# Fitting a nanobody to the arginine repressor

How can a binder cover a surface that mixes aromatic and aliphatic side chains with charges and exposed backbone? Nonpolar groups need close packing, while polar groups need partners to replace the water they lose. That is the problem posed by this site of helices and loops on the arginine repressor from the Enterobacter cloacae complex.

Target sequence: MNPQLRPAPDAARTVSEMVVSVEHNSEFILIHTVAGYGRAVARILDYHQLPEILGVVAGSSIVWVAPRVVKRTALVHKQINYFTQNALIFTKNRLH

Starting nanobody (VHH): EVQLVESGGGLVQAGGSLRLSCVASGITLSDSFNAWYRQPPGNERDWVATILNDNTLYADSVKGRFTVSRDNAKNTLYLQMNSLEPEDTATYYCWDGRYRIWGQGTLVTVSS

Predicted structure:
Amino acid sequence: MNPQLRPAPDAARTVSEMVVSVEHNSEFILIHTVAGYGRAVARILDYHQLPEILGVVAGSSIVWVAPRVVKRTALVHKQINYFTQNALIFTKNRLH
Amino acid sequence: EVQLVESGGGLVQAGGSLRLSCVASGITLSDSFNAWYRQPPGNERDWVATILNDNTLYADSVKGRFTVSRDNAKNTLYLQMNSLEPEDTATYYCWDGRYRIWGQGTLVTVSS
Repeated sequence: MNPQLRPAPDAARTVSEMVVSVEHNSEFILIHTVAGYGRAVARILDYHQLPEILGVVAGSSIVWVAPRVVKRTALVHKQINYFTQNALIFTKNRLH
Repeated sequence: EVQLVESGGGLVQAGGSLRLSCVASGITLSDSFNAWYRQPPGNERDWVATILNDNTLYADSVKGRFTVSRDNAKNTLYLQMNSLEPEDTATYYCWDGRYRIWGQGTLVTVSS
């Protein structure tokens, strides 16, 4: 296990705790989430907005991601994997 | 006013080094997703490197040669570029994900 992926108590937990897998087919990316966390993952992704993402659609346990440039889908997949492993879950810290 | 200002670009011989700076004003970089992009002449803007929570990720073409870092005390993002190649010639832009803003860019020209 990568020590950087092992979250500290509550304030340092990462999006990866809500993610089952991140896949692509060279045209779009699918994020499979823990049941019920699709919209939560999509909101966090939207908060950080990666320039290479055209848009996202969330279901209850899936997030569909459209790359801005289809030929760069593999790059966007790499960036999303990096994002899920490093972006913090901060819903408790942003209850305003 | 919120802005990012890049500097440090210039003309350098192949094999040389440059250090780019991106100074933020009106925002604090320390809790932001920050990245460097570059736009080669006549081409689209390409991703170079990202830093989030002190973790870094690099495009394959620059891995091992470029290093992204952030100095929170100076509110500045850096890109150390070593072993430069003519293919690294581009205008380099910094980006902040929280505020979704770009800098103006700084031109790097690598001559053979």

All structures and outcomes here are computed, not measured: each effect comes from comparing the scores of predicted interfaces. Residues are numbered sequentially along each chain, without an antibody numbering scheme. Each trial mutates the working design, the best binder up to that point.

## Trial 1: L29I

Binder Leu29, in CDR1, has no steady contact with the target. Can switching to its isomer matter?

Result: The variant is superior by the score and becomes the working design. Ile29 makes no steady contact either, so the contacts do not explain the gain.

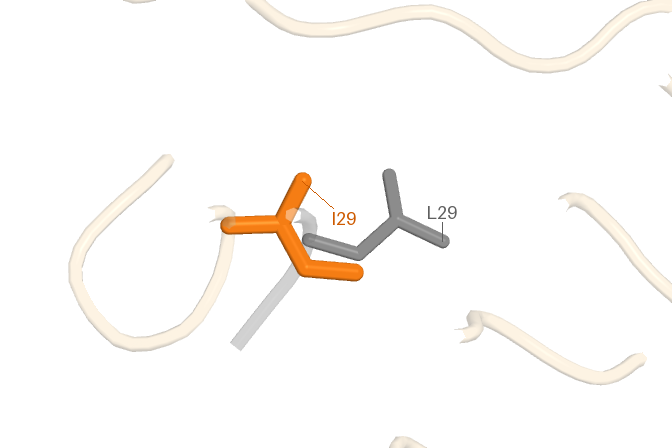
L29I, with no target residue near enough to draw; close-ups show the old side chain in gray, the new one in orange and target residues in blue. Dashes in these pictures mark polar contacts in a single prediction; the text counts only contacts that most of the models share.

## Trial 2: F33L

In CDR1, binder Phe33 packs against target His48 and Leu50. What happens when its ring gives way to a smaller aliphatic group?

Result: F33L is far superior by the score and is kept. Leu33 retains both partners, and binder Asn53 now touches target Leu88. The smaller side chain probably lets the surfaces settle together more easily.

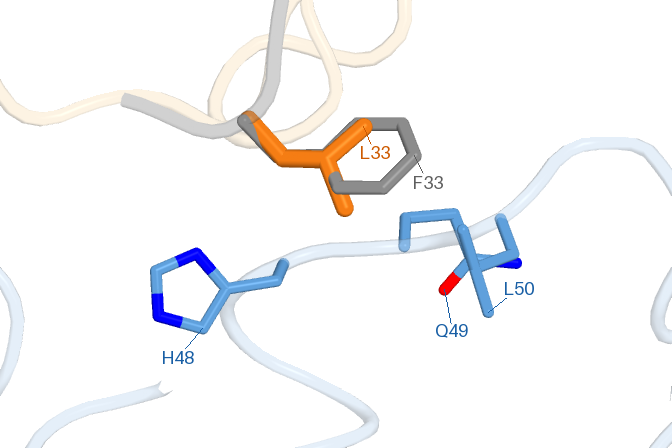
F33L beside target His48, Gln49 and Leu50.

## Trial 3: N55V/G97K

Binder Asn55, in CDR2, hydrogen-bonds to target Asn86 and, through its backbone, to Tyr82. Binder Gly97, in CDR3, grazes target residues 47 to 49. How do valine and lysine fare here?

Result: By the score, the pair is far inferior, and no reliable pose emerges. Valine lacks the hydrogen-bonding amide and lysine adds bulk and charge, so either could be responsible.

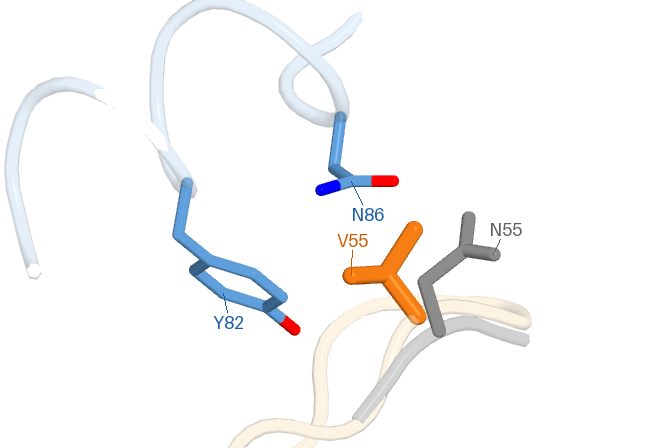
N55V laid onto the earlier design's pose, with target Tyr82 and Asn86.

## Trial 4: N53E

Binder Asn53, in CDR2, hydrogen-bonds to the backbone of target Asn86 and touches Leu88. Can glutamate stand in?

Result: The variant is far inferior by the score and cannot be placed with confidence. A longer, charged side chain may fit poorly against this backbone, though that is conjecture.

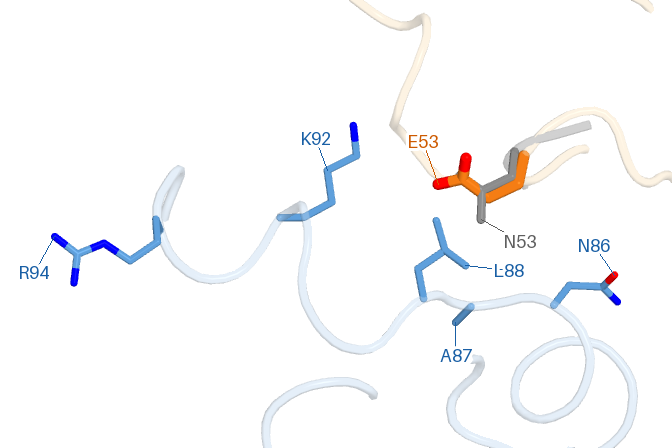
N53E near target Asn86, Ala87, Leu88, Lys92 and Arg94.

## Trial 5: L52E

In CDR2, binder Leu52 lies against target Tyr82, Asn86 and Ala87, and its backbone hydrogen-bonds to Tyr82. What does a charge do here?

Result: L52E proves far inferior by the score, leaving the pose uncertain. Burying a carboxylate against this largely nonpolar patch is probably costly.

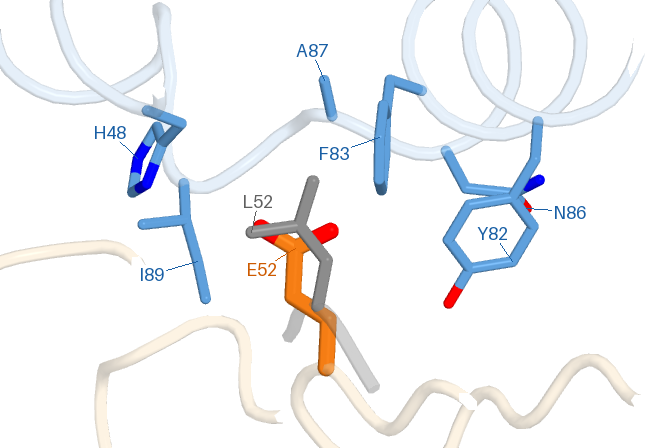
L52E among target His48, Tyr82, Phe83, Asn86, Ala87 and Ile89.

## Trial 6: R100S

Binder Arg100, in CDR3, packs on target Gln49 and hydrogen-bonds to the backbone of target Asp46. Will a short polar residue serve?

Result: Serine is far inferior by the score, with no dependable pose. It presumably lacks the reach to replace either contact.

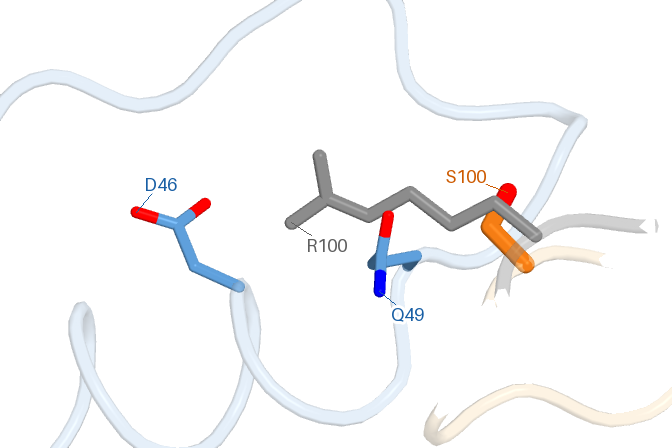
R100S with target Asp46 and Gln49.

## Trial 7: L52W/T56P

Binder Leu52 covers target Tyr82, Asn86 and Ala87, while Thr56, also in CDR2, only brushes Tyr82. What follows from a larger side chain and a stiffer loop?

Result: Superior by the score, the pair enters the working design. Trp52 keeps leucine's contacts and adds target His48 and Phe83, while Pro56 stays peripheral. Binder Leu33 reaches Phe83, Trp95 reaches target Leu50, and Arg100 bonds to the backbone of target Tyr47, although a salt bridge from binder Glu44 to target Arg72 is lost. Broader packing may help, but the two mutations cannot be credited separately.

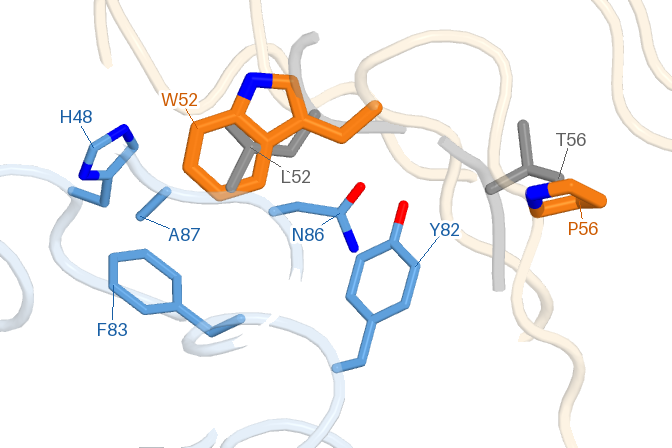
L52W/T56P with target His48, Tyr82, Phe83, Asn86 and Ala87.

## Trial 8: D31N

Binder Asp31, in CDR1, makes no lasting target contact. Does removing its charge matter?

Result: The two designs are about level by the score, so Asp31 stays. Asn31 also finds no partner, and binder Trp95 loses its contact with target Gln49 at no evident cost.

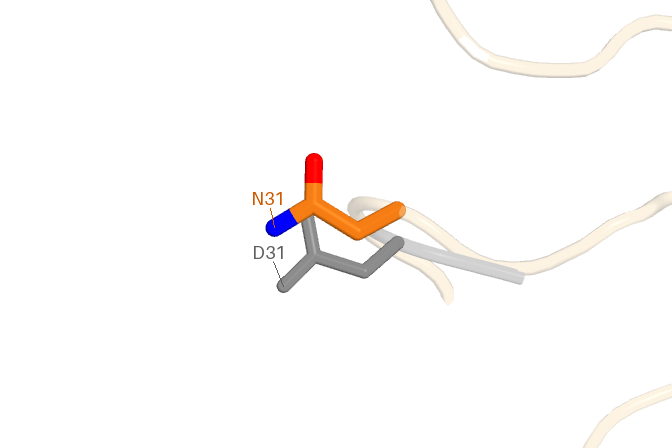
D31N, with no target residue close enough to draw.

## Trial 9: W52Y/L57W

Binder Trp52 spans target His48, Tyr82, Phe83, Asn86 and Ala87. Binder Leu57, also in CDR2, rests on target Lys78 and Tyr82. How does a different arrangement of rings fare?

Result: This combination is far inferior by the score. Tyr52 hydrogen-bonds to target His48 and Trp57 to Gln79, but binder residues 52, 55 and 58 lose their backbone hydrogen bonds to Tyr82 or Lys78. The new rings seem to unseat CDR2 from the helix.

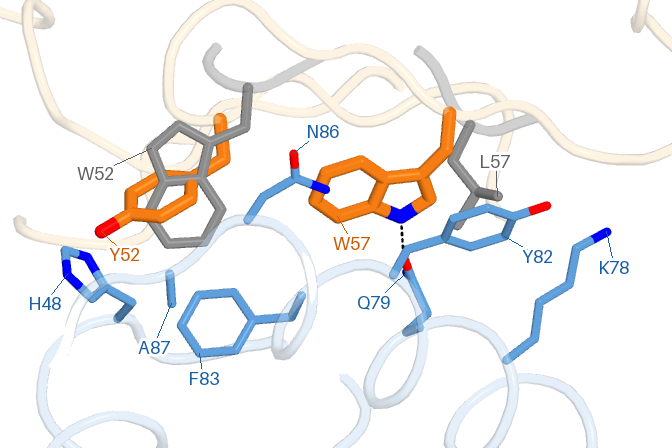
W52Y/L57W with target His48, Lys78, Gln79, Tyr82, Phe83, Asn86 and Ala87.

## Trial 10: W52L/N53G

Binder Trp52 reaches from target His48 to Ala87, and Asn53 bonds to the backbone of target Asn86. What if both shrink?

Result: The score is essentially unchanged, and the working design stands. Leu52 gives up His48 and Phe83 and Gly53 has no steady contact, but binder Trp95 and Gly97 gain hydrogen bonds to the backbone of target Gln49, which may compensate. Neither tryptophan nor the Asn53 bond appears indispensable.

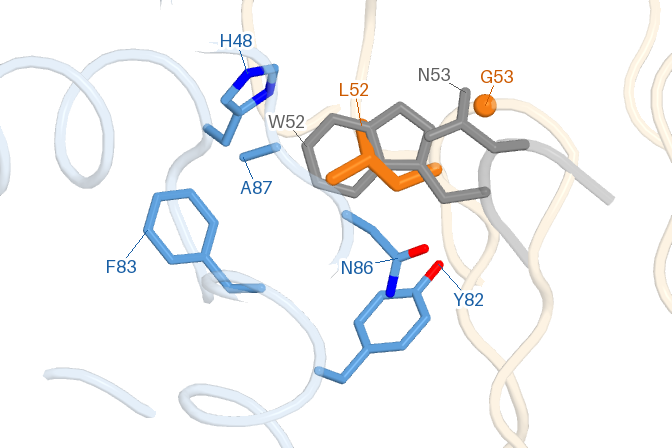
W52L/N53G with target His48, Tyr82, Phe83, Asn86 and Ala87.

## Trial 11: L57Y

Binder Leu57 packs on target Lys78 and Tyr82. Does tyrosine suit this spot?

Result: It is far inferior by the score, and the pose shifts. Tyr57 leaves Lys78 to lie on target Tyr82, Phe83 and Asn86, while binder Thr50 and Trp52 lose hold of Tyr82. As with Trp57, a ring here appears to displace its neighbours.

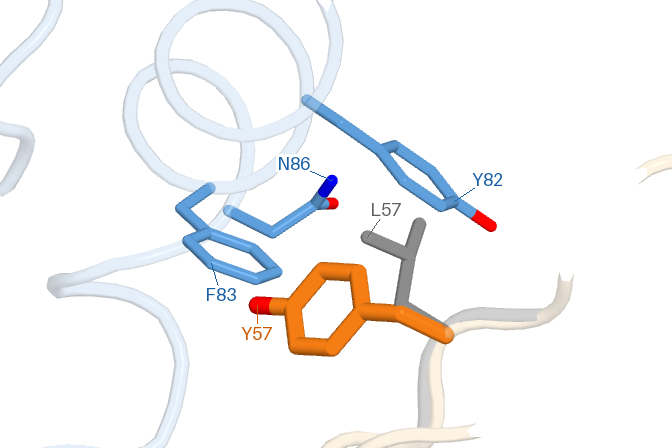
L57Y with target Tyr82, Phe83 and Asn86, the old binder laid onto the new pose.

## Trial 12: G97H

Binder Gly97 makes only glancing contact with target His48. What does an added imidazole do?

Result: G97H comes out far inferior by the score, without a trustworthy pose. Space may be tight, or CDR3 may need a backbone shape that glycine adopts most easily.

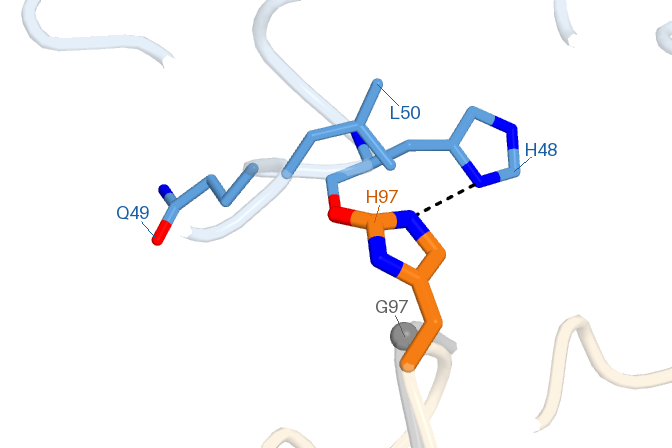
G97H near target His48, Gln49 and Leu50.

## Trial 13: L33F/G97P

Binder Leu33 packs on target His48 and Phe83, and Gly97 skims His48. How do phenylalanine and proline fare together?

Result: By the score they are far inferior. Pro97 packs on His48, but Phe33 touches only target Leu50, and binder Arg100 loses His48 and its bond to target Tyr47. Either mutation could be disturbing the fit along this loop.

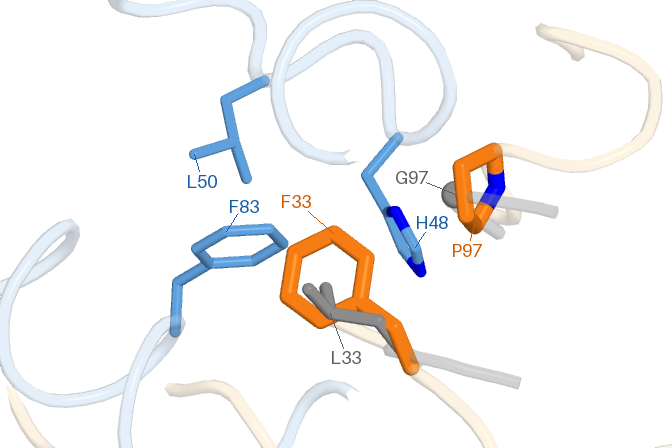
L33F/G97P with target His48, Leu50 and Phe83.

## Trial 14: L57T/G97S

Binder Leu57 covers target Lys78 and Tyr82, while Gly97 sits at the edge of His48. What do two small hydroxyl-bearing residues bring?

Result: The variant is far inferior by the score, even though Ser97 hydrogen-bonds to His48. Thr57 keeps only Tyr82, and binder Leu33 and Arg100 lose target Phe83 and His48, respectively. Lost packing may outweigh the new bond, though neither mutation is isolated.

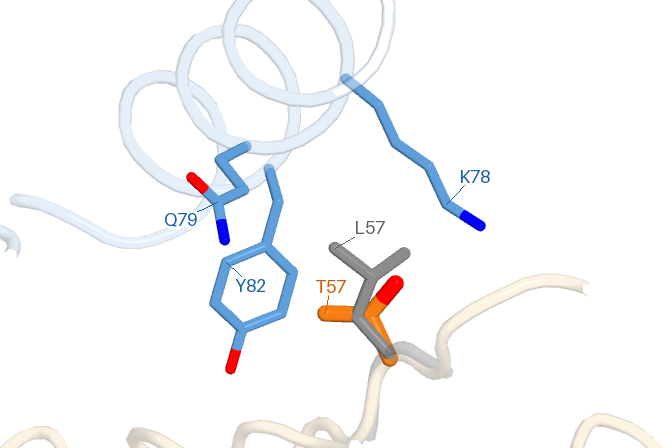
L57T with target Lys78, Gln79 and Tyr82.

## Trial 15: W52Y

Binder Trp52 contacts target His48 and Phe83 as well as Tyr82, Asn86 and Ala87. What does tyrosine do on its own?

Result: Tyrosine is inferior by the score. It hydrogen-bonds to His48 but misses Phe83, and binder Arg100 loses its bond to target Tyr47. Since leucine also misses Phe83, the polar hydroxyl may be the drawback. The loss is smaller than in trial 9, suggesting that L57W adds harm there.

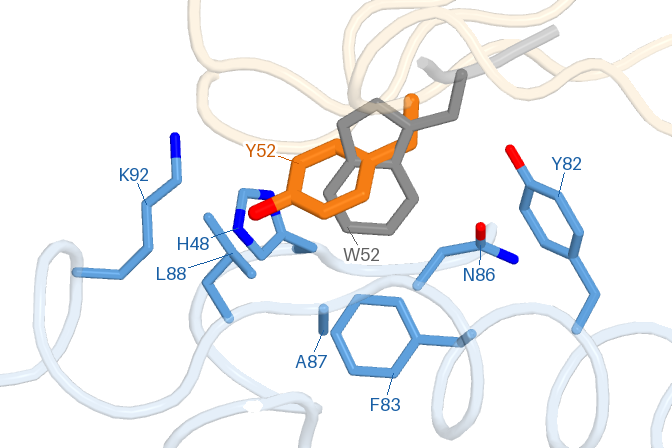
W52Y with target His48, Tyr82, Phe83, Asn86, Ala87, Leu88 and Lys92.

## Trial 16: L33F

Binder Leu33 meets target His48 and Phe83. How does phenylalanine fare with Gly97 left in place?

Result: The reversion is far inferior by the score. Phe33 again touches only target Leu50, while binder Trp95 loses Leu50 and Arg100 loses His48. The ring probably crowds its neighbours, which agrees with trial 2 and could alone account for trial 13.

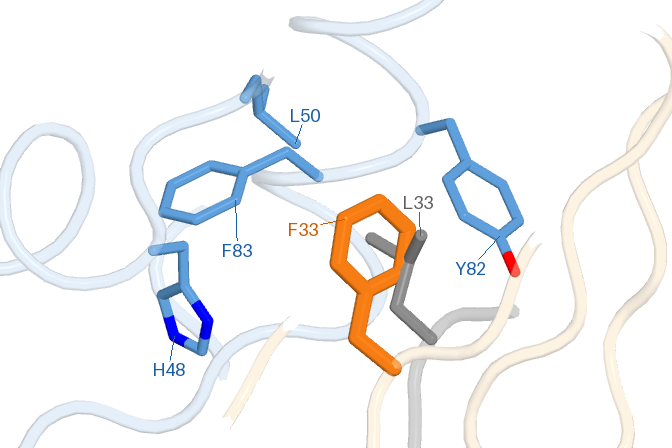
L33F with target His48, Leu50, Tyr82 and Phe83.

## Trial 17: L33R/Y58D

Binder Leu33 sits against target His48 and Phe83, and the backbone of Tyr58, in CDR2, hydrogen-bonds to target Lys78. What is the effect of charging both positions?

Result: The score marks the pair as inferior. Asp58 preserves the backbone bond and Arg33 bonds to the His48 backbone, but leucine's packing is gone, and binder Trp95 loses target Gln49 and Leu50. Poorer packing is a plausible cause, although Asp58 may contribute.

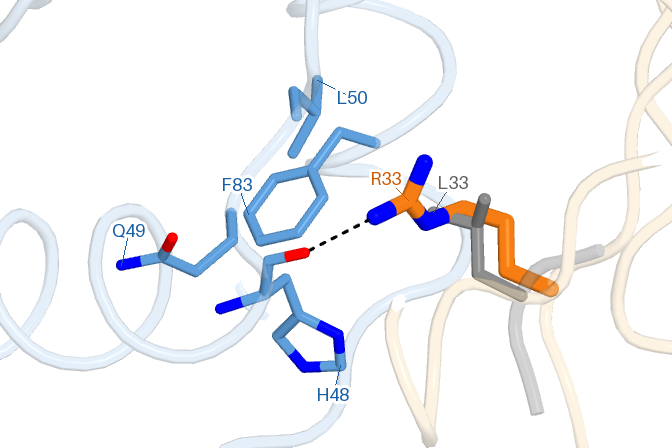
L33R with target His48, Gln49, Leu50 and Phe83.

## Trial 18: W95H/R100M

In CDR3, binder Trp95 covers target Gln49, Leu50 and Pro51. Binder Arg100 packs on His48 and Gln49 and bonds to the Tyr47 backbone. Can histidine and methionine do these jobs?

Result: Together they are far inferior by the score. His95 retains only Pro51 and Met100 only Gln49. A smaller ring and a missing hydrogen-bond donor probably loosen the hold on this loop, in unknown shares.

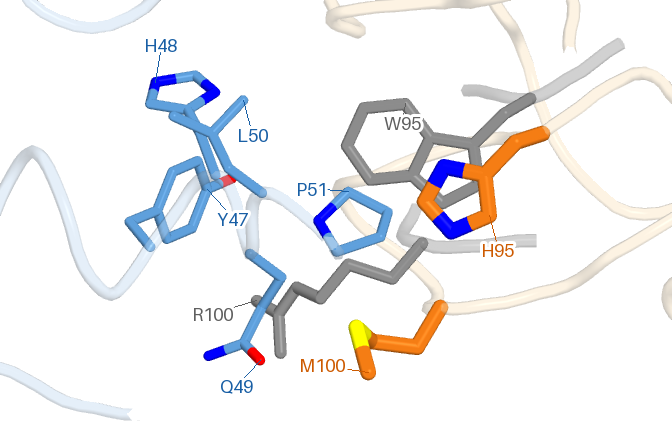
W95H/R100M with target Tyr47, His48, Gln49, Leu50 and Pro51.

## Trial 19: N34T/D54G

Neither binder Asn34, in CDR1, nor Asp54, in CDR2, touches the target steadily. What comes of changing both?

Result: The pair is superior by the score and is carried forward. Thr34 and Gly54 make no steady contacts either, leaving the gain unexplained, though an effect on loop shape is possible.

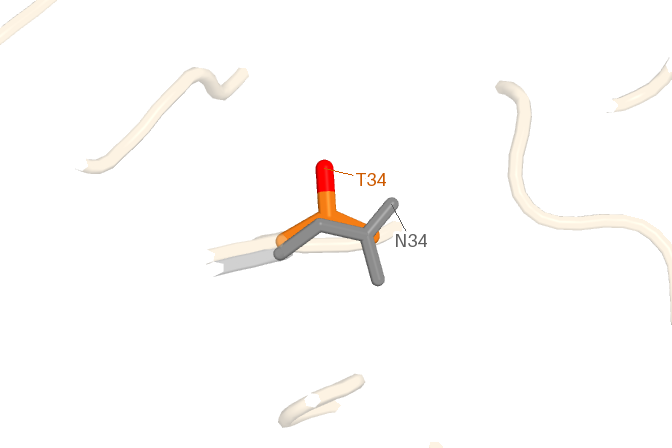
N34T, with no target residue close enough to draw.

## What this target wants from a binder

The best design carries L29I/F33L/N34T/L52W/D54G/T56P. It is far superior to the starting nanobody by the score, and its interface is predicted with confidence.

Final sequence: EVQLVESGGGLVQAGGSLRLSCVASGITISDSLTAWYRQPPGNERDWVATIWNGNPLYADSVKGRFTVSRDNAKNTLYLQMNSLEPEDTATYYCWDGRYRIWGQGTLVTVSS

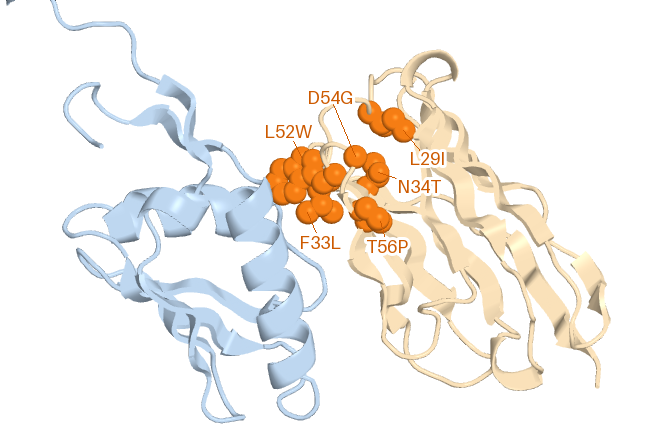
The whole final complex, with the target pale blue, the binder pale orange and side chains that differ from the start as orange spheres.

Against the target helix bearing Lys78, Tyr82, Phe83 and Asn86, the predictions favor leucine at binder positions 33 and 57 and a hydrophobic residue at 52, either tryptophan or, alongside Gly53, leucine. They also favor keeping the backbone hydrogen bonds of binder residues 52, 55 and 58. Binder Asn55 adds a side-chain bond to Asn86, although its worth is not tested alone.

Along target residues 47 to 51, the predictions favor a broad ring at binder position 95, glycine at 97 and the long reach of Arg100. The framework supplies further contacts that no trial mutates: binder Tyr37 with target Pro51 and Glu52, Trp47 with Leu75, Trp102 with Pro51, and salt bridges from Asp46 to Arg72 and Asp60 to Lys78.

The modelled results argue against aromatic rings at binder positions 33 and 57, glutamate at 52 or 53, tyrosine at 52, histidine at 97 and serine at 100. Here, a new hydrogen bond seldom makes up for disturbed packing, while mutations outside the contact surface can still improve the prediction.